# Reading an antibody interface with molybdopterin converting factor

The starting design is an antibody Fv that sits across strands and loops of a Prolixibacteraceae molybdopterin converting factor, with its heavy chain against the tail of the target sequence.

Target: MNRKIVCFAGLKKFFGDETSVEVAPEESYANLLEKLGELNPEAKEVLTSCRIAVNEKFVPLDETIKDQTTLFLIPPSSGG

Starting design: VH: QITLKESGPTLVKPTQTLTLTCTVSGFSVADSNVHWIRQPPGKALEWLGVIYGGGEKIYNAAFMSRLTITKDNSKNQVVLTMNNMDPVDTATYYCAREEGIGFGLAYWGQGTLVTVSS VL: DIQMTQSPSSLSASVGDRVTITCKASQDIYNDLAWYQQKPGKAPKLLIYDASSRQTGVPDRFSGSGYGTDFTFTISSLQPEDIATYFCQQILSLRRTFGQGTKLEIK

Here is the predicted structure of the unmutated complex.
């Protein structure tokens, strides 16, 4: 299934305001981050510190993706 | 050293619009997440909202109809605007910087007391 | 919104006492919890993030624990300068919420 991802802050330079990835039924949010790194290898370093929010709440990265709503991709603060 | 400082009026009449400015030093608002929090005298902290470095905003649902947070990257400022002030909005208003997402609010301004009365 | 309930609302203790404050979330917040100290007339100061990680420069008498919905903040040996109000904050939701605070006084 195809999941819409809204990119925050400096992630826009790697993926634009929005992007999408194909997700298999048992894939986790961590698997999604790996796929984003494959789409743009220049983002791999920043993606290791990103969090994902669904319905305005952060989700554990090892959790299986079951929600069909938009994912927010949120980078670490620029200070780090 | 990282600093934040709130400035604006200390007295506002009911129904007026409050505008507070958070001026920061030691970091750029273009690359940082800045929160607004208030505290009525003797009461709990109340989170108002956040603006992210990219301009994305999340507000406390109770205030969404009258709250706006904006920023000016060239002036290194974050601005809080709250419409239709009421005496119950009397509080100390703080701006704060989140160190990293999920790391809490490590840097706070000294706060500014805003009194709403006739 | 995720509600945070602190207990007790206030307490009195003697220097050297072990002090325990609890914070309960209305839903699972994993370890996305911070603790703040606010001394009279001052801005809050971050003490603990990720439920148990001490912020740089915070004395080791301050500690936190918990996961899920039930969290504990402990001062192992109360000092006179620890007079303050203590707040928890959930960070799981992008719409943050604070607990109502616990006022700590010295007997």
């Amino acid at each position: 299934m195809n999941r819409k991802i809204v990119c925050f802050a400096g992630l826009k330079k790697f993926f634009g305001d929005e992007t999408s990835v194909e997700v298999a039924p048992e894939e986790s949010y961590a698997n999604l981050l790996e796929k984003l790194g494959e789409l743009n290898p220049e983002a791999k370093e920043v993606l290791t510190s990103c969090r994902i929010a669904v319905n305005e709440k952060f989700v554990p990265l090892d959790e299986t993706i079951k929600d069909q709503t938009t994912l927010f991709l949120i980078p670490p603060s620029s200070g780090g | 050293q990282i600093t934040l400082k709130e400035s604006g009026p200390t007295l506002v009449k009911p129904t007026q619009t409050l505008t507070l400015t958070c001026t920061v030093s030691g970091f750029s608002v273009a690359d940082s997440n800045v929160h607004w929090i208030r505290q009525p005298p003797g009461k709990a902290l109340e989170w108002l909202g956040v603006i992210y470095g990219g301009g994305e905003k999340i507000y406390n649902a109770a205030f969404m109809s009258r709250l706006t947070i904006t920023k000016d990257n060239s002036k290194n400022q974050v601005v809080l605007t709250m419409n239709n002030m009421d005496p119950v909005d009397t509080a100390t208003y703080y701006c704060a910087r989140e160190e990293g997402i999920g790391f809490g609010l490590a840097y706070w301004g000294q706060g500014t007391l805003v009194t709403v009365s006739s | 919104d995720i509600q945070m309930t602190q207990s007790p609302s206030s307490l009195s203790a003697s220097v050297g006492d072990r002090v325990t404050i609890t914070c309960k979330a209305s839903q699972d917040i994993y370890n996305d919890l911070a603790w703040y100290q606010q001394k009279p007339g001052k801005a809050p100061k971050l003490l603990i993030y990720d439920a148990s990680s001490r912020q740089t420069g915070v004395p080791d008498r301050f500690s936190g624990s918990g996961y899920g919905t039930d969290f504990t903040f402990t001062i192992s040996s109360l000092q006179p300068e620890d007079i303050a109000t203590y707040f928890c904050q959930q960070i799981l939701s992008l719409r943050r919420t604070f607990g109502q605070g616990t006022k700590l006084e010295i007997k």

Every structure and outcome here is computed rather than measured. Numbering runs sequentially along each chain, and antibody residues are marked heavy or light.

Heavy D31, S32 and E99 hydrogen-bond to the target's tail at S77 and S78, while heavy I101 rests on target R51, F58, I74 and P75. Heavy Y52 and E56 cover target F8. Light L92 and L94 pair with the backbone at target F58 and E56, flanked by salt bridges. Each step modifies the incumbent, the best design so far, and is compared with it.

## 1. Heavy N33H and G100A

What is the expected affinity change for heavy N33H with heavy G100A? A large increase, and both mutations carry forward.

Heavy N33 has no lasting contact, whereas histidine lies against target P76 and hydrogen-bonds to the P75 backbone, its own backbone bonding to target S77. Heavy A100 only grazes the tail, as glycine does. Histidine looks the likelier contributor, but the pair cannot be separated here.

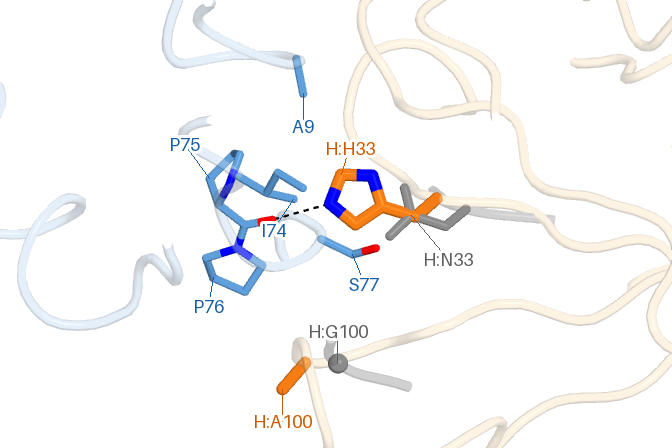
Heavy N33H and G100A near target P75, P76 and S77, with old side chains gray, new ones orange and target residues blue. Only one of the repeated predictions is pictured each time, with dashes for its possible hydrogen bonds; some don't hold up in repeat predictions, and the text doesn't count them.

## 2. Heavy G53M and light L94S

Heavy G53M with light L94S: good idea or bad idea for binding? Bad, by prediction; binding drops sharply, and the incumbent stays.

Light L94 nestles among target A53, E56, F58 and I74, while heavy G53 just brushes target A9. The variant has no reliable pose, so we can only infer that small, polar serine uncovers a hydrophobic patch, or that methionine lacks room.

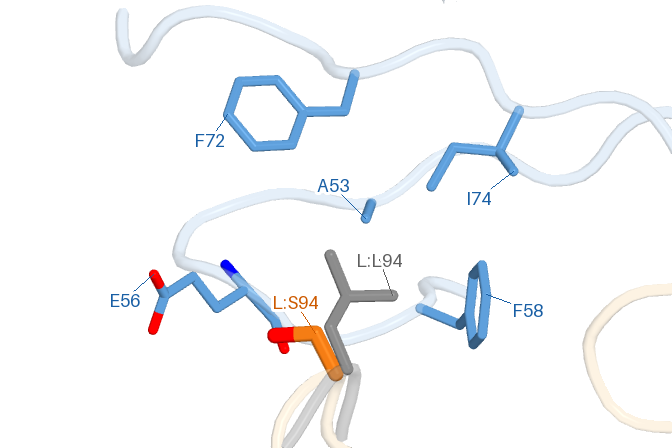
Light L94S laid onto the earlier design's pose, near target A53, E56, F58 and I74.

## 3. Light Y30W and L94I

After light Y30W and L94I, how well does this antibody bind? Less well than before, the prediction says, so neither is kept.

Tryptophan extends tyrosine's contact with target P60 to F58 and V59. Isoleucine retains the backbone bond to target E56 but loses leucine's packing against target A53 and I74. Branching closer to the backbone may suit that patch poorly, though the tryptophan could also be responsible.

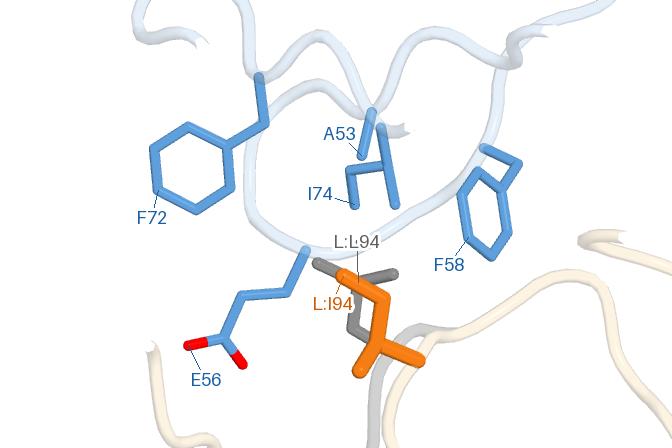
Light L94I beside target A53, E56, F58 and I74.

## 4. Light S93R

What should we expect of affinity with light S93R? A large decrease, leaving the incumbent in place.

The serine makes only glancing contact with target E56 and K57, and the arginine variant cannot be placed with confidence. A long cation might be repelled by target K57, or disturb the backbone bonds of its neighbours, light L92 and L94.

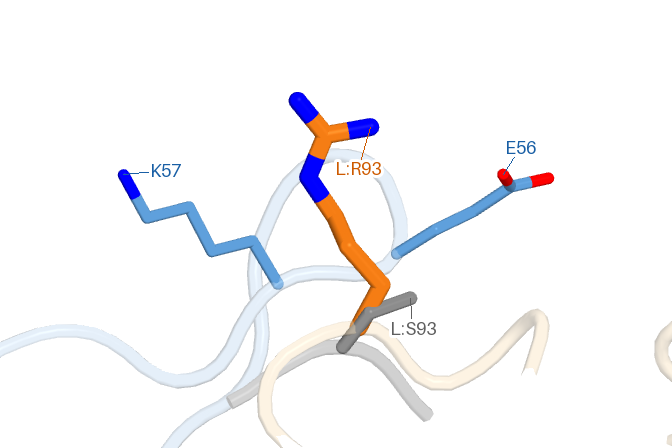
Light S93R beside target E56 and K57.

## 5. Light L92W

Is light L92W a good idea for binding? No, predicted binding falls steeply, and leucine stays.

Light L92 both leans on target F58 and pairs with its backbone. No dependable pose emerges with tryptophan. Perhaps its broad, rigid ring cannot fit where the backbones approach so closely.

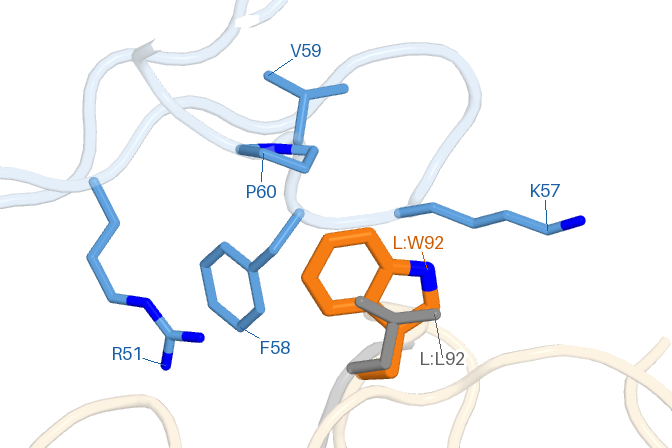
Light L92W among target R51, K57, F58 and P60.

## 6. Heavy S32R and I58F

How well does the antibody bind after heavy S32R and I58F? It is predicted to bind far less well, and both are dropped.

In the incumbent, heavy S32 skims target S77 and S78, and heavy I58 skims target E56. Both replacements are bulkier, so crowding is plausible, but with the variant's placement uncertain, contacts cannot explain the loss.

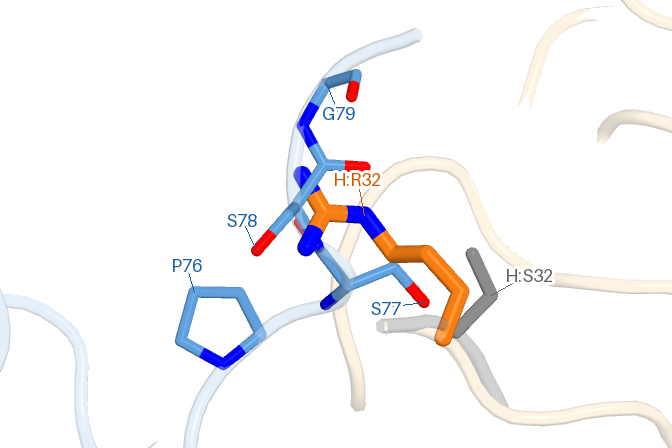
Heavy S32R laid onto the earlier design's pose, near target S77 and S78.

## 7. Heavy I58K and A100L

Which way is affinity expected to move with heavy I58K and A100L? Far down, so the incumbent stands.

Heavy I58 and A100 scarcely reach target E56 and P76, respectively. Lysine could in principle pair with the glutamate, but the variant gives no trustworthy pose. One possibility is that leucine overfills the space beside the target's tail.

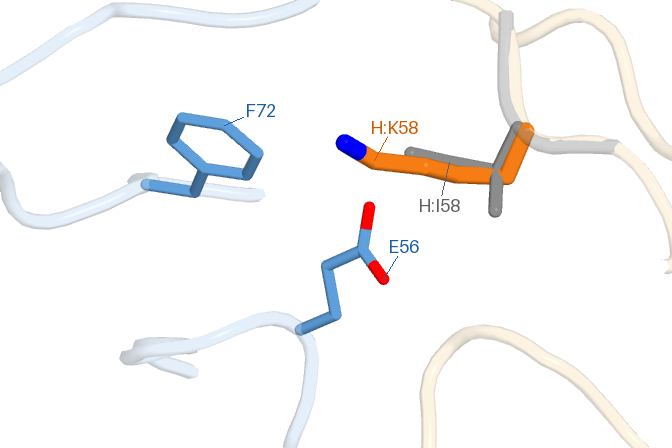
Heavy I58K laid onto the earlier design's pose, near target E56 and F72.

## 8. Heavy H33N and light Y30N

Heavy H33N with light Y30N: good idea or bad? Good; predicted affinity rises, and this becomes the incumbent.

Heavy N33 keeps the backbone bond to target S77 but gives up histidine's contacts with target P75 and P76. Light N30 hardly reaches target P60, where tyrosine rests. Elsewhere, heavy F103 gains packing against target F58 and P76, while heavy I101 leaves target R51. The benefit may therefore come from the heavy CDR3 loop resettling.

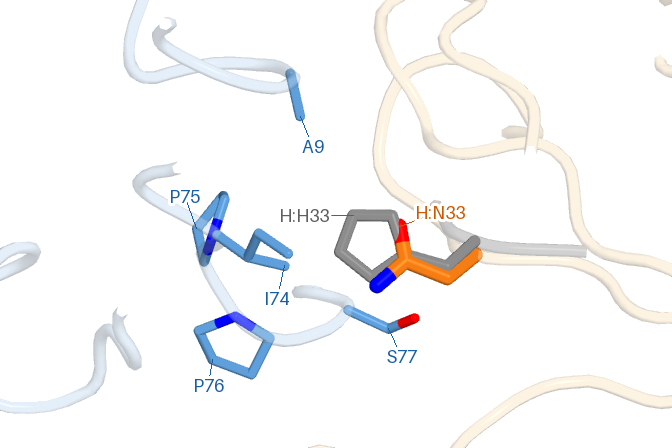
Heavy H33N beside target P75, P76 and S77.

## 9. Heavy I58M and light I91A

With heavy I58M and light I91A, how does binding fare? It is modelled as weaker, and neither carries forward.

Methionine lies against target E56, which isoleucine merely brushes. Light position 91 stays at the fringe of target F58, but heavy F103 loses its packing on that ring. The larger light I91 may help support the heavy loop.

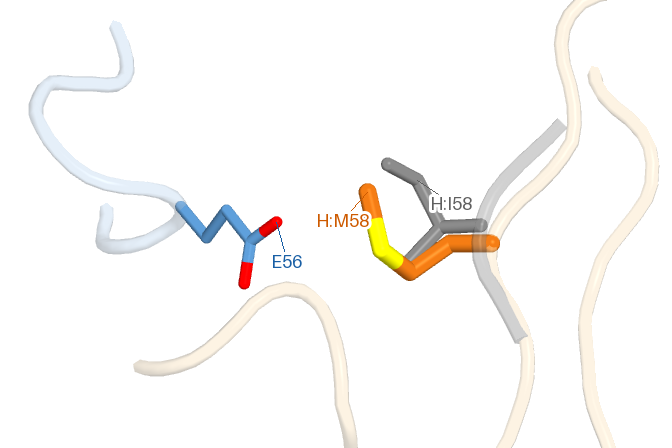
Heavy I58M beside target E56.

## 10. Heavy F103W

What is the expected affinity change for heavy F103W? An increase, giving a new incumbent.

Phenylalanine already lies against target R51, F58, P75 and P76. Tryptophan keeps them all and adds target I74. This mutation comes alone, so it earns the credit, and the likely reason is that a larger aromatic face covers this mostly nonpolar surface more fully.

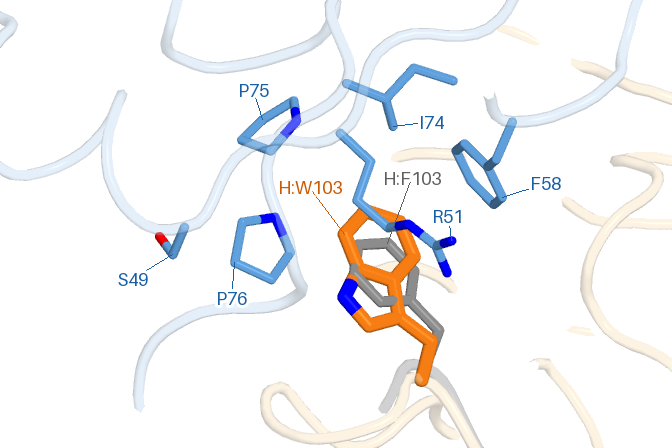
Heavy F103W among target R51, F58, I74, P75 and P76.

## 11. Heavy E98Q

Is heavy E98Q good or bad for binding? Bad; computed binding drops a long way, and glutamate stays.

Heavy E98 bonds through its backbone to target S77, whereas glutamine bonds to the backbone of target P76. Heavy N33 and R97 also lose their bonds to target S77 and S78. Since the two side chains are similar in size, the charge may be what organizes this network.

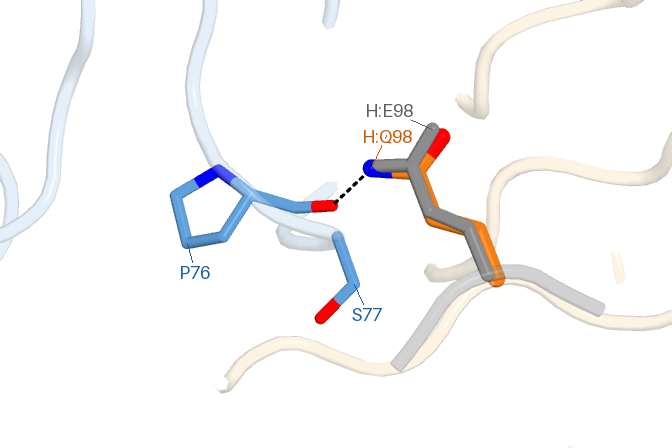
Heavy E98Q beside target P76 and S77.

## 12. Heavy N33H and A106G

After heavy N33H and A106G, how well should the antibody bind? Better, by prediction, and both join the incumbent.

Histidine keeps the backbone bond to target S77, packs against that serine and bonds to the backbone of target P75. Heavy position 106 has no lasting contact either way, so any effect of glycine is presumably indirect. Heavy S32 replaces heavy R97 in bonding to target S78, and light L94 gains target F72.

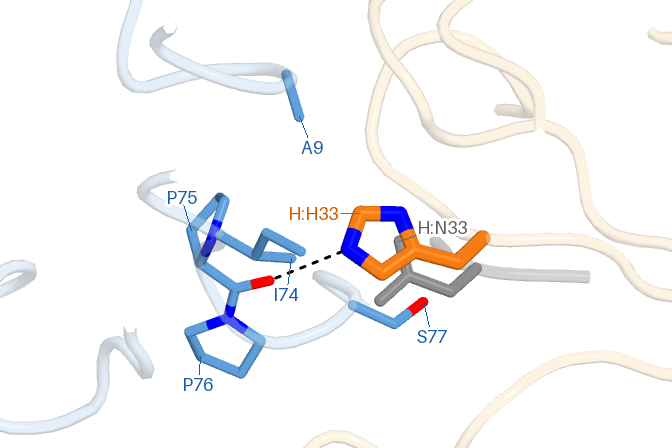
Heavy N33H beside target P75, P76 and S77.

## 13. Heavy I58K and light L94F

Do heavy I58K and light L94F help or hurt? Together they lower predicted binding, so the incumbent remains.

Lysine turns a faint contact with target E56 into a salt bridge, and light S93 gains a bond to that residue's backbone. Phenylalanine preserves leucine's contacts except target F72. A poorer fit there might outweigh the salt bridge, which often contributes little when exposed to water.

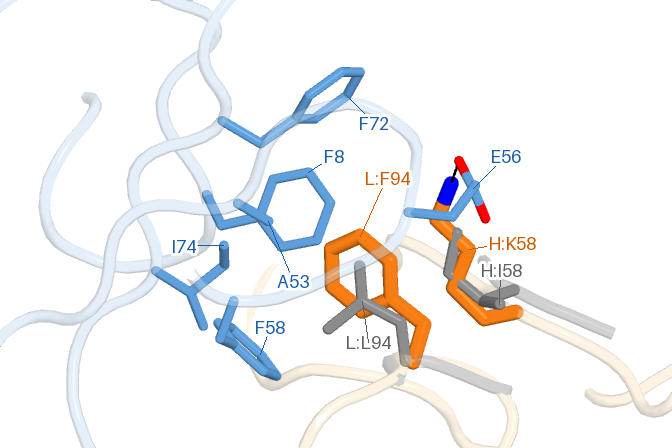
Light L94F and heavy I58K near target A53, E56, F58, F72 and I74.

## 14. Heavy H33N and W103F

What affinity change is expected from heavy H33N with W103F? A large decrease, and neither is kept.

Asparagine loses the bond to target P75, phenylalanine loses packing against target I74 and P75, and light L94 slips off target F72. Heavy D31 gains a backbone bond to target S78, apparently too little to offset the looser hold around target P75.

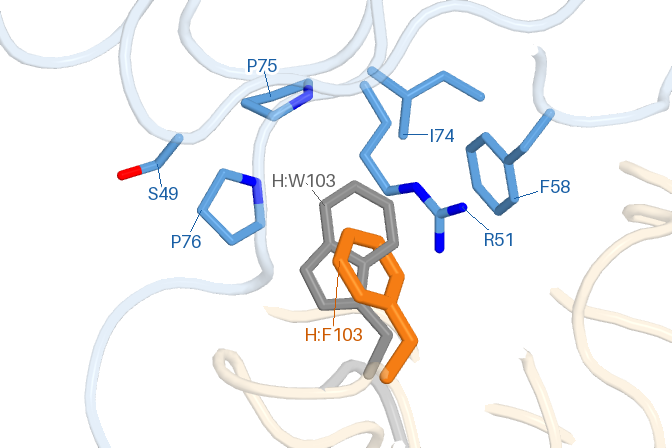
Heavy W103F among target R51, F58, I74, P75 and P76.

## 15. Heavy H33N and light I91V

Heavy H33N with light I91V: good idea or bad? Bad, with a steep fall in predicted binding; the incumbent stays.

Asparagine holds target S77 but again lacks the bond to target P75. Valine, like isoleucine, only grazes target F58, and also brushes target R51. This suggests histidine matters in this setting, but it is never changed alone, and step 8 improves despite its removal.

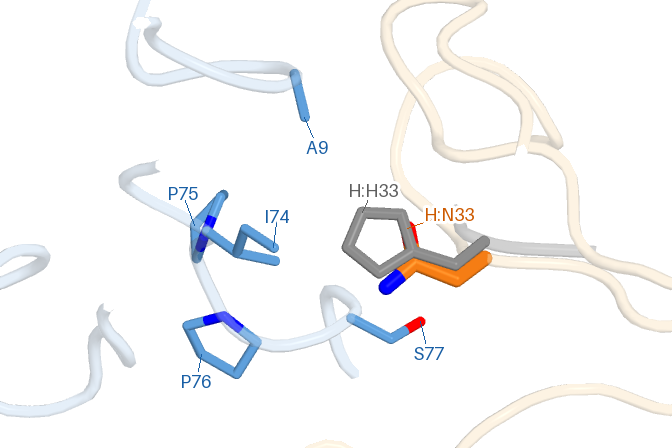
Heavy H33N near target I74, P75, P76 and S77.

## 16. Heavy A100T

How well does the antibody bind after heavy A100T? About as well as before, by prediction, so alanine stays.

Alanine sits at the edge of target P76 and S77, and threonine adds a hydrogen bond to the S77 backbone. A hydroxyl must give up water to make such a bond, which may cancel the benefit.

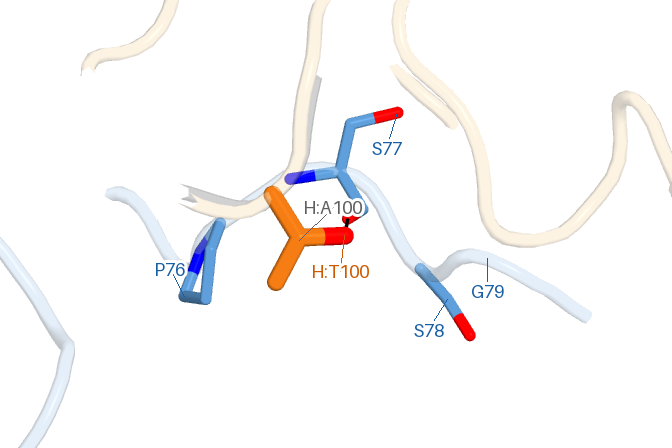
Heavy A100T beside target P76, S77 and S78.

## 17. Heavy G54K and E99G

What is the expected effect of heavy G54K and E99G on affinity? A decrease, so both are set aside.

Lysine lies against target A9 and K12, which glycine hardly reaches. Heavy position 99 has no stable contact before or after, yet nearby bonds rearrange: heavy R97 engages target S77 and S78, heavy E98 changes how it bonds to S77, and heavy S32 loses its bond to S78. Light L94 also loses target F72. Either repulsion from target K12 or a more flexible loop could explain the result.

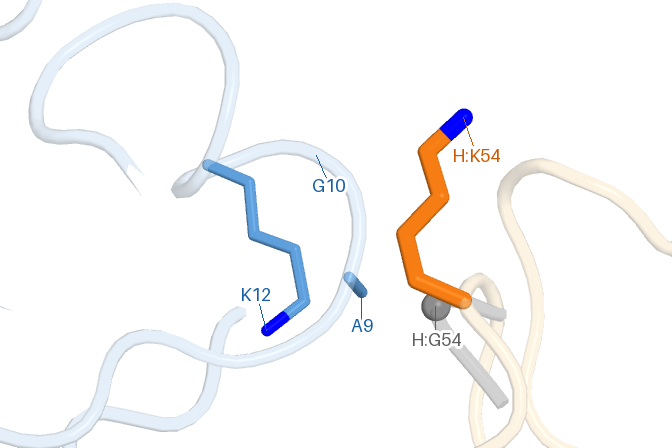
Heavy G54K beside target A9, G10 and K12.

## The resulting design and the target's preferences

The best design is that of step 12, predicted to bind far better than the start, with a confidently modelled interface. It carries heavy N33H, G100A, F103W and A106G, plus light Y30N.

Final design: VH: QITLKESGPTLVKPTQTLTLTCTVSGFSVADSHVHWIRQPPGKALEWLGVIYGGGEKIYNAAFMSRLTITKDNSKNQVVLTMNNMDPVDTATYYCAREEAIGWGLGYWGQGTLVTVSS VL: DIQMTQSPSSLSASVGDRVTITCKASQDINNDLAWYQQKPGKAPKLLIYDASSRQTGVPDRFSGSGYGTDFTFTISSLQPEDIATYFCQQILSLRRTFGQGTKLEIK

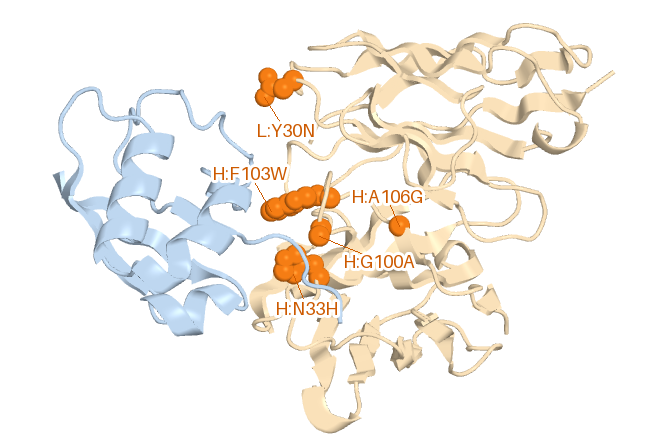
The final complex, with the target pale blue, the antibody pale orange and side chains differing from the start as orange spheres.

What does this target want? At the centre, the predictions favor a broad aromatic at heavy 103, with tryptophan spanning target R51, F58 and I74 to P76. They favor leucine at light 94, over target A53, F58, F72 and I74, and at light 92, paired with the backbone of target F58.

Along the target's tail, they favor hydrogen bonding from heavy D31, S32 and E98, and probably histidine at heavy 33 when heavy W103 is present. Around the rim, heavy E56, light D32 and light R95 complement the charges of target K12, R51 and E56, respectively. Heavy Y52 covers target F8 and I74, and light Q27 bonds to target K57, though none of these rim positions is varied.

The predictions disfavor tryptophan at light 92, arginine at light 93 and glutamine at heavy 98. Every variant replacing light L94 or heavy I58 also ranks lower, although always alongside another mutation. Above all, they disfavor gaining a contact at the edge while losing packing at the centre.